The target is a TetR/AcrR family transcriptional regulator C-terminal domain-containing protein from Burkholderia gladioli: MLRLGRAAREQLPFIRRQRRLDIARARGNRMLERIGQQVRALEVPERALWSTVQALLSYILGVSAQNAANARIAQELDVERASFLDEIAVAWSELDPETFPFTRSLANQIRTHDDREGFLAGIDLILAGIETKRAR

The starting design is a 68-residue minibinder: MSSREELREIALSFYEKQLESYEKYPNFAKAVDRMKEKFGTEGADVMGEILVEELGEDAEKVADYLFS

The site is a helical surface where the target's Met31, Ile35, Ile60, Leu61, Phe119 and Leu127 offer hydrophobic patches, with charged residues such as Arg20, Arg25, Arg27, Arg116 and Asp124 around them. The binder's first helix runs along these patches, while its third and fourth meet the target between Arg17 and Arg34. All structures and binding changes here come from a computer model's assessment of predicted interfaces, not from measurement. Each variant mutates the incumbent, the best binder so far, and is compared with it.

The first variant, with histidine in place of Glu16 and methionine in place of Gly48, is predicted to bind about as well as the starting design. A salt bridge to the target's Arg116 becomes a hydrogen bond, while the methionine settles against the target's Ala24 and Arg25. The two may offset each other, and neither is kept.

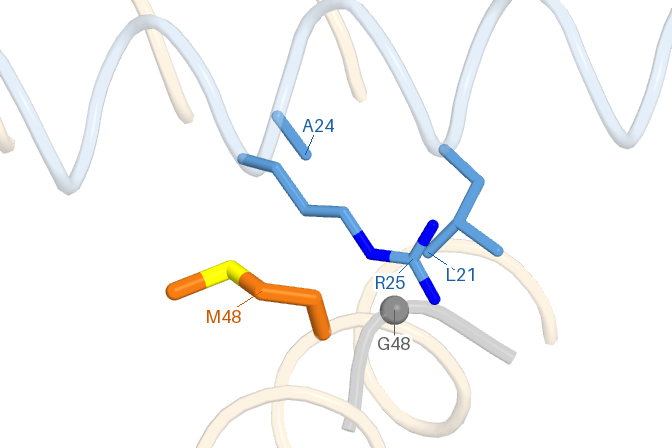
Methionine in place of Gly48 near the target's Leu21, Ala24 and Arg25, with the old side chain gray, the new one orange and target residues blue. Dashes in these pictures mark polar contacts in a single prediction; only those that persist from model to model count as bonds in the text.

I'd call glutamine in place of Leu7 a loser for predicted binding. The leucine lies among the target's Ile35, Gln38, Leu56 and Leu127. Glutamine loses Ile35 and brings a polar amide into largely greasy surroundings, which probably explains the cost.

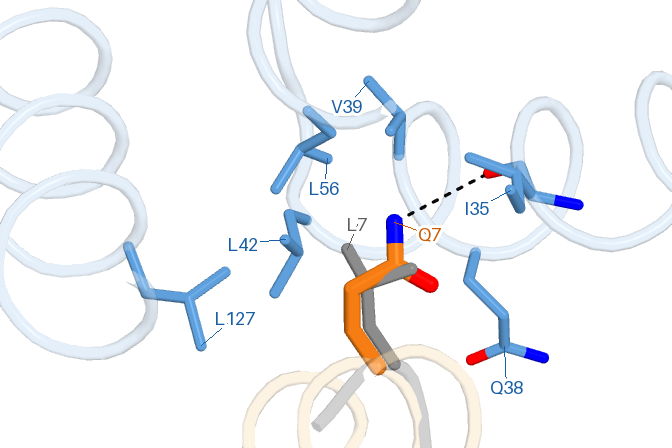
Glutamine in place of Leu7, with the target's Ile35, Gln38, Leu56 and Leu127.

With methionine in place of Arg8 and valine in place of Tyr15, the binder is expected to bind far less strongly. Arg8 pairs with the target's Asp124, and Tyr15 rests on the target's Ser64 and Phe119 while hydrogen-bonding to Asn67. The variant has no reliable modelled pose, so the blame cannot be divided.

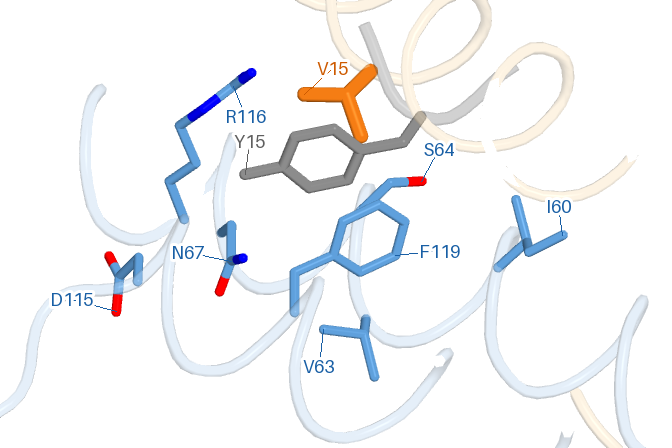
Valine in place of Tyr15, with the target's Ser64, Asn67 and Phe119.

Introducing tyrosine in place of Leu19 and asparagine in place of Asp45 sharply lowers predicted affinity. Again the model cannot place the binder with confidence. A bulky ring may crowd the target's Ser64 and Ala68, where the leucine sits, and neutral asparagine cannot reproduce the aspartate's salt bridge to the target's Arg25.

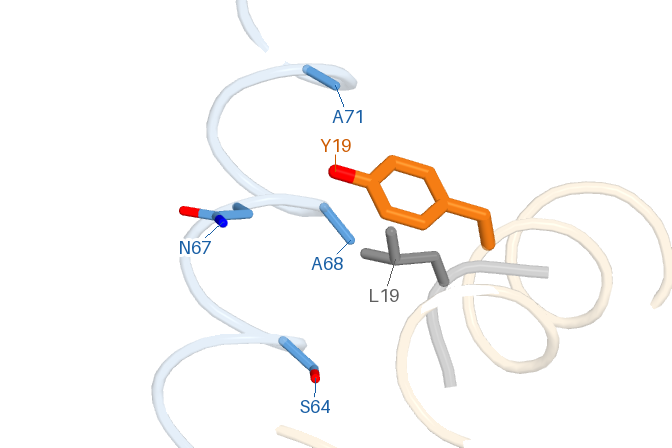
Tyrosine in place of Leu19, with the target's Ser64, Asn67 and Ala68.

With asparagine in place of Glu53 and threonine in place of Ala59, modelled binding goes down. The salt bridge to the target's Arg17 gives way to a hydrogen bond, and the threonine only grazes the target's Arg20 and Ala24. The lost charge is a plausible cause, though untested alone.

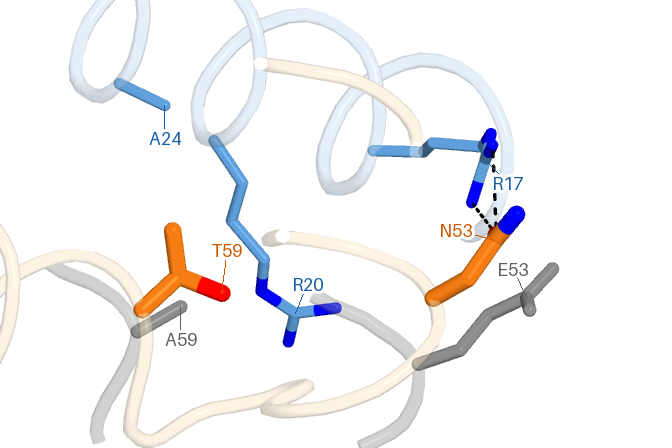
Asparagine in place of Glu53 and threonine in place of Ala59, with the target's Arg17, Arg20 and Ala24.

The variant with serine in place of Glu57 is expected to bind about as well as the incumbent. Either side chain merely brushes the target's Arg20 from a loop, so little seems to be at stake. The starting design stays.

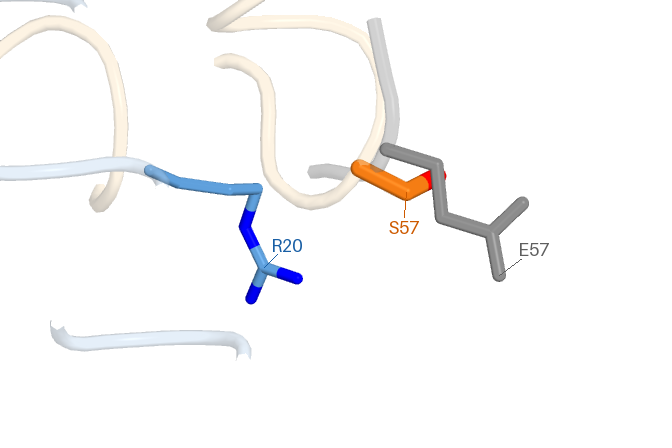
Serine in place of Glu57, beside the target's Arg20.

I'd call lysine in place of Ala11, with tyrosine in place of Val52, a heavy loser for predicted binding. No trustworthy pose emerges. Ala11 nestles against the target's Ile60 and Ile123, an unwelcoming spot for a long, charged side chain, though the tyrosine could also crowd the target's Arg20 and Leu21.

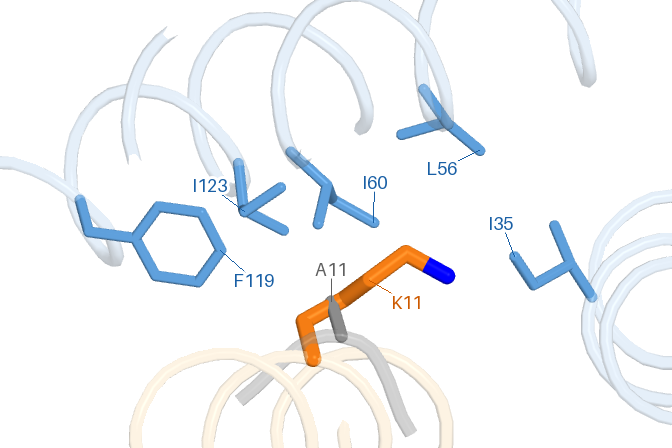
Lysine in place of Ala11, with the target's Ile60, Phe119 and Ile123.

Given valine in place of Ala11 and alanine in place of Lys36, the binder is predicted to bind less strongly. Valine finds the same partners as alanine, and a faint contact between Lys36 and the target's Ala65 disappears. Position 11 may have little spare room, but both of its mutations have come with a companion.

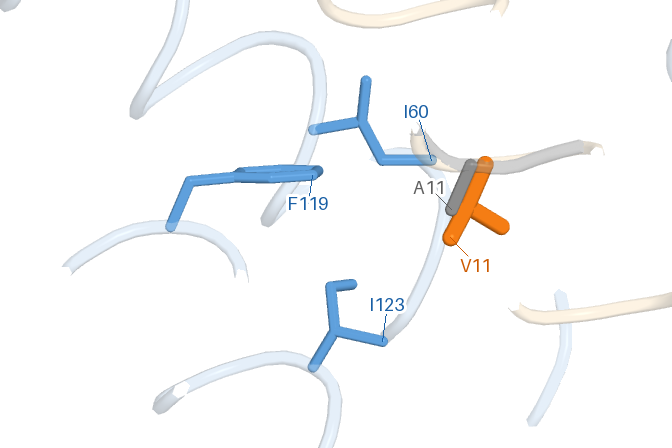
Valine in place of Ala11, with the target's Ile60, Phe119 and Ile123.

Introducing leucine in place of Val52 raises predicted affinity. The longer side chain keeps the target's Arg20 and Leu21 and reaches Ala24 as well, apparently filling the space better. Elsewhere, the backbone of the binder's Asp45 gains a hydrogen bond to the target's Asn29. This becomes the incumbent.

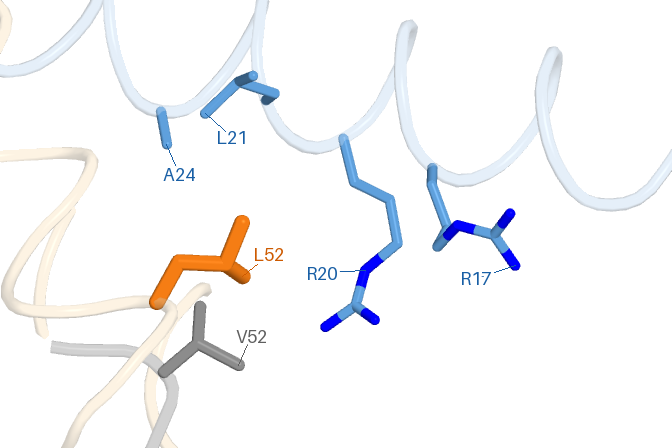
Leucine in place of Val52, with the target's Arg20, Leu21 and Ala24.

With leucine in place of Gln18 and arginine in place of Lys38, computed binding goes up. The leucine gives up a hydrogen bond to the target's Ser64 but stays against it and adds hydrophobic contact with Leu61. Position 38 has no lasting target contact in either form, so the leucine is the likelier contributor. Both mutations carry forward.

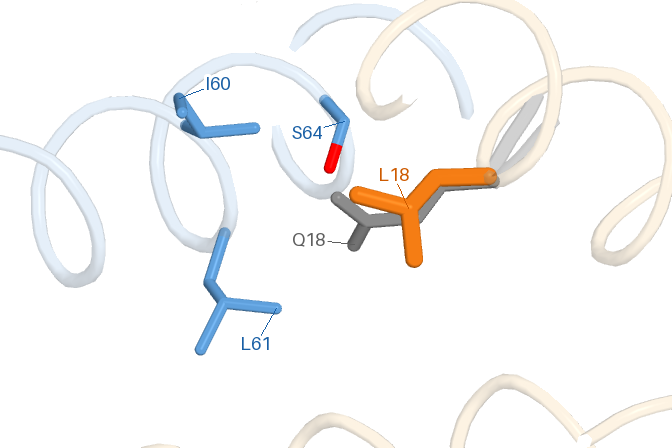
Leucine in place of Gln18, with the target's Ile60, Leu61 and Ser64.

The variant with glutamate in place of Leu12 and leucine in place of Ala63 is predicted to bind about as well as the incumbent. Glutamate trades contact with the target's Phe119 for a salt bridge to Arg116, retaining Leu120. The new leucine touches the target's Ala24 as well as Arg27. The pair is set aside.

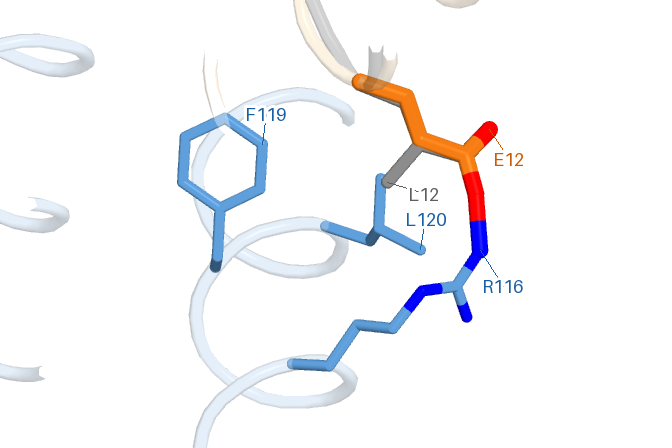
Glutamate in place of Leu12, with the target's Arg116, Phe119 and Leu120.

I'd call valine in place of Glu23, with phenylalanine in place of Ala44, neutral for predicted binding. Position 23 stays clear of the target. The ring extends beyond the target's Leu32 to Trp50, Val53 and Leu57, but the binder's Phe39 loses Trp50, so one contact may simply displace another. The incumbent stands.

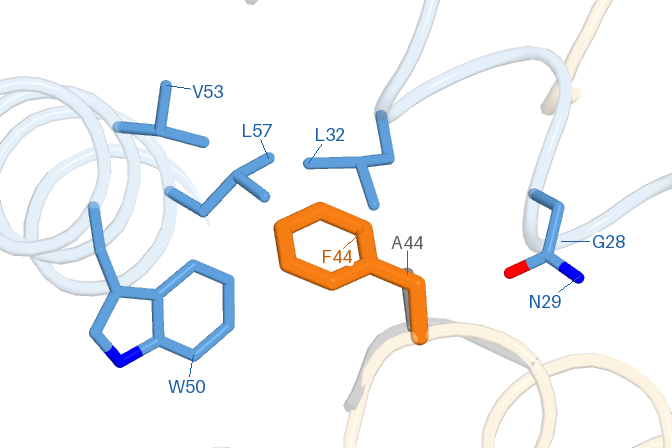
Phenylalanine in place of Ala44, with the target's Leu32, Trp50, Val53 and Leu57.

With leucine in place of Ala44 and valine in place of Leu66, the binder is predicted to bind less strongly. Position 44 swaps the target's Leu32 for Gly28 and Leu57, while position 66 still just skims the target's Met31. The binder's Asp45 and Leu52 lose the target's Asn29 and Ala24 respectively, hinting that the third helix shifts. Size alone is a poor explanation, since phenylalanine was tolerated at 44.

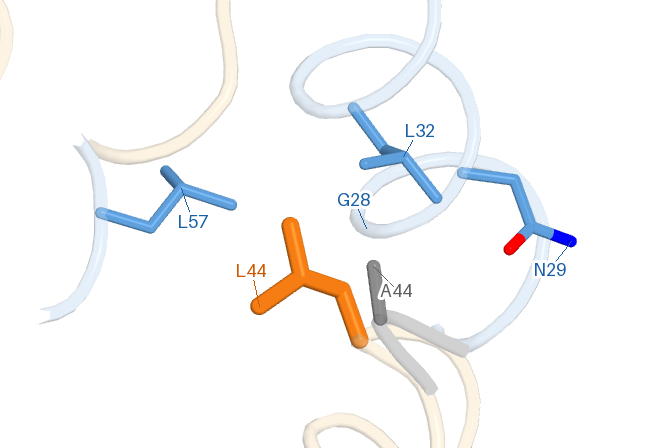
Leucine in place of Ala44, with the target's Gly28, Leu32 and Leu57.

Introducing aspartate in place of Ala63 greatly lowers computed affinity. It does form a salt bridge with the target's Arg27, but the binder's Phe14 slips from the target's Ile60 and Leu61 toward Arg34 and Ile35. A new charge pair seems poor compensation for disturbing that hydrophobic packing, although the contacts do not show why the shift happens.

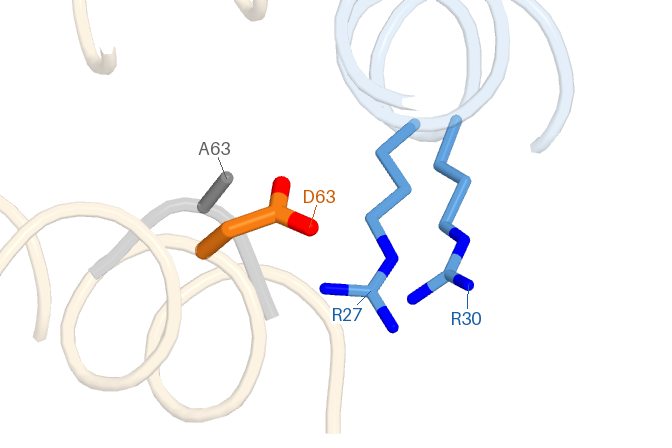
Aspartate in place of Ala63, with the target's Arg27 and Arg30.

With phenylalanine in place of Ile10 and glutamate in place of Leu12, predicted binding goes up. Where isoleucine leaned on the target's Arg34, the ring enters a hydrophobic cluster of Met31, Ile35, Leu57 and Ile60. Glutamate again pairs with the target's Arg116. Its earlier appearance in a neutral variant points toward the ring as the main gain, without proving it. Both mutations join the incumbent.

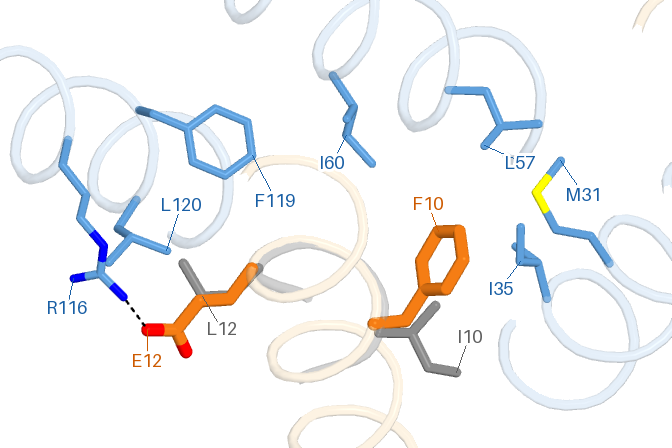
Phenylalanine in place of Ile10 and glutamate in place of Leu12, with the target's Met31, Ile35, Leu57, Ile60 and Arg116.

The variant with methionine in place of Gly48, this time alone, is predicted to bind less avidly than the incumbent. The methionine only grazes the target's Leu21 and Ala24, and the binder's Ala44 loses the target's Gly28 and Leu32. Methionine was tolerated in the first variant, so the cost may depend on its neighbours, perhaps the larger Leu52.

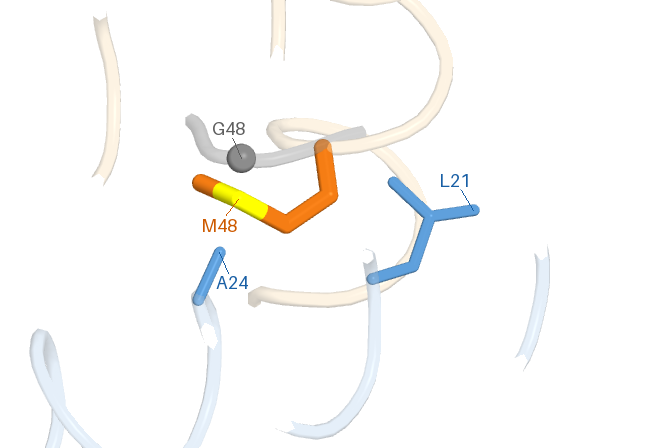
Methionine in place of Gly48 near the target's Leu21 and Ala24, with the old binder overlaid on the new pose.

I'd call glutamine in place of Asp45 a big loser for predicted binding. The aspartate's packing against the target's Arg25 and its backbone hydrogen bond to Asn29 fade to glancing contacts. The binder's Phe10 and Leu18 also lose the target's Leu57 and Leu61 respectively. Together with the asparagine variant, this suggests that a short, negative side chain helps seat the binder.

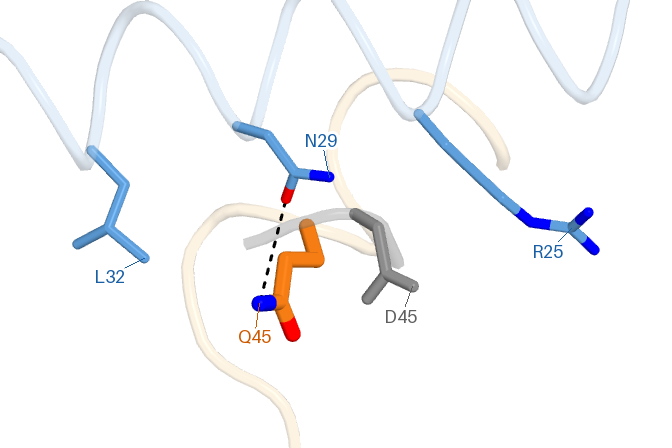
Glutamine in place of Asp45, with the target's Arg25, Asn29 and Leu32.

With phenylalanine in place of Tyr15, the binder is expected to bind about as strongly. The hydrogen bond to the target's Asn67 goes, but the ring lies against Ser64, Asn67, Arg116 and Phe119. The ring appears to matter more than the hydroxyl, which also fits the earlier valine variant. Tyrosine stays.

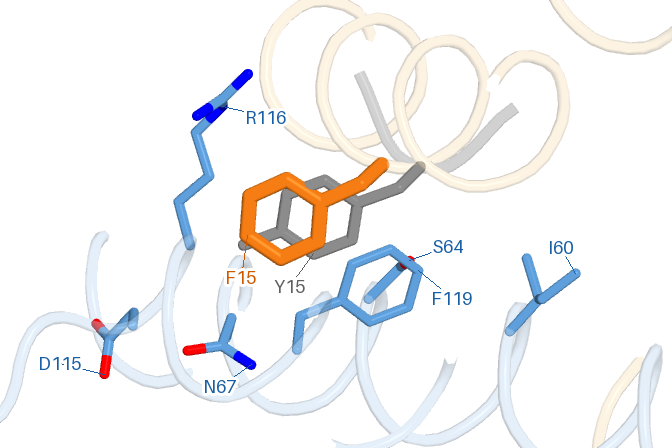
Phenylalanine in place of Tyr15, with the target's Ser64, Asn67, Arg116 and Phe119.

The best design overall carries Phe10, Glu12, Leu18, Arg38 and Leu52. It has a confidently modelled interface and is predicted to bind far better than the start: MSSREELREFAESFYEKLLESYEKYPNFAKAVDRMKERFGTEGADVMGEILLEELGEDAEKVADYLFS

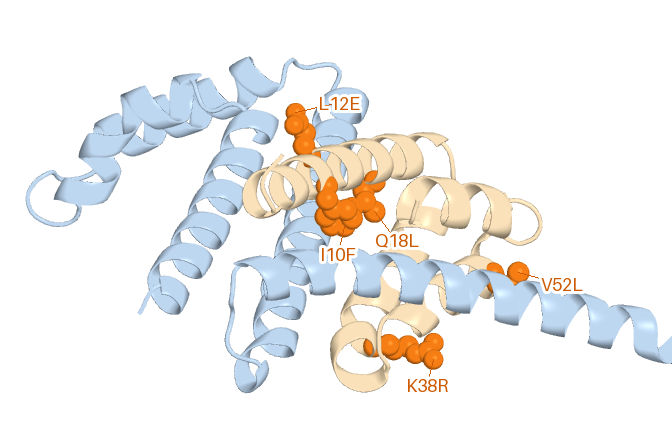
The final complex, with the target pale blue, the binder pale orange and the side chains that differ from the start as orange spheres.

For this target, the predictions favor a hydrophobic face on the binder's first helix: leucine at 7 and 18, a small alanine at 11, and aromatic rings at 10, 14 and 15, covering the target from Met31 and Ile35 across Ile60 and Leu61 to Phe119. On the third helix they favor leucine at 52, against the target's Arg20 and Leu21, and aspartate at 45, beside Arg25. Around these, the best model pairs the binder's Glu12, Glu16, Glu49, Glu60 and Asp64 with target arginines, and its Arg4 and Arg8 with the target's Glu131 and Asp124.

The predictions argue against glutamine at 7 or 45, aspartate at 63 and methionine at 48 in the improved binder, and more tentatively against enlarging Ala11 or dropping the ring at 15. They also warn against judging a mutation by its own new contacts, since a salt bridge gained in one place can come with packing lost in another.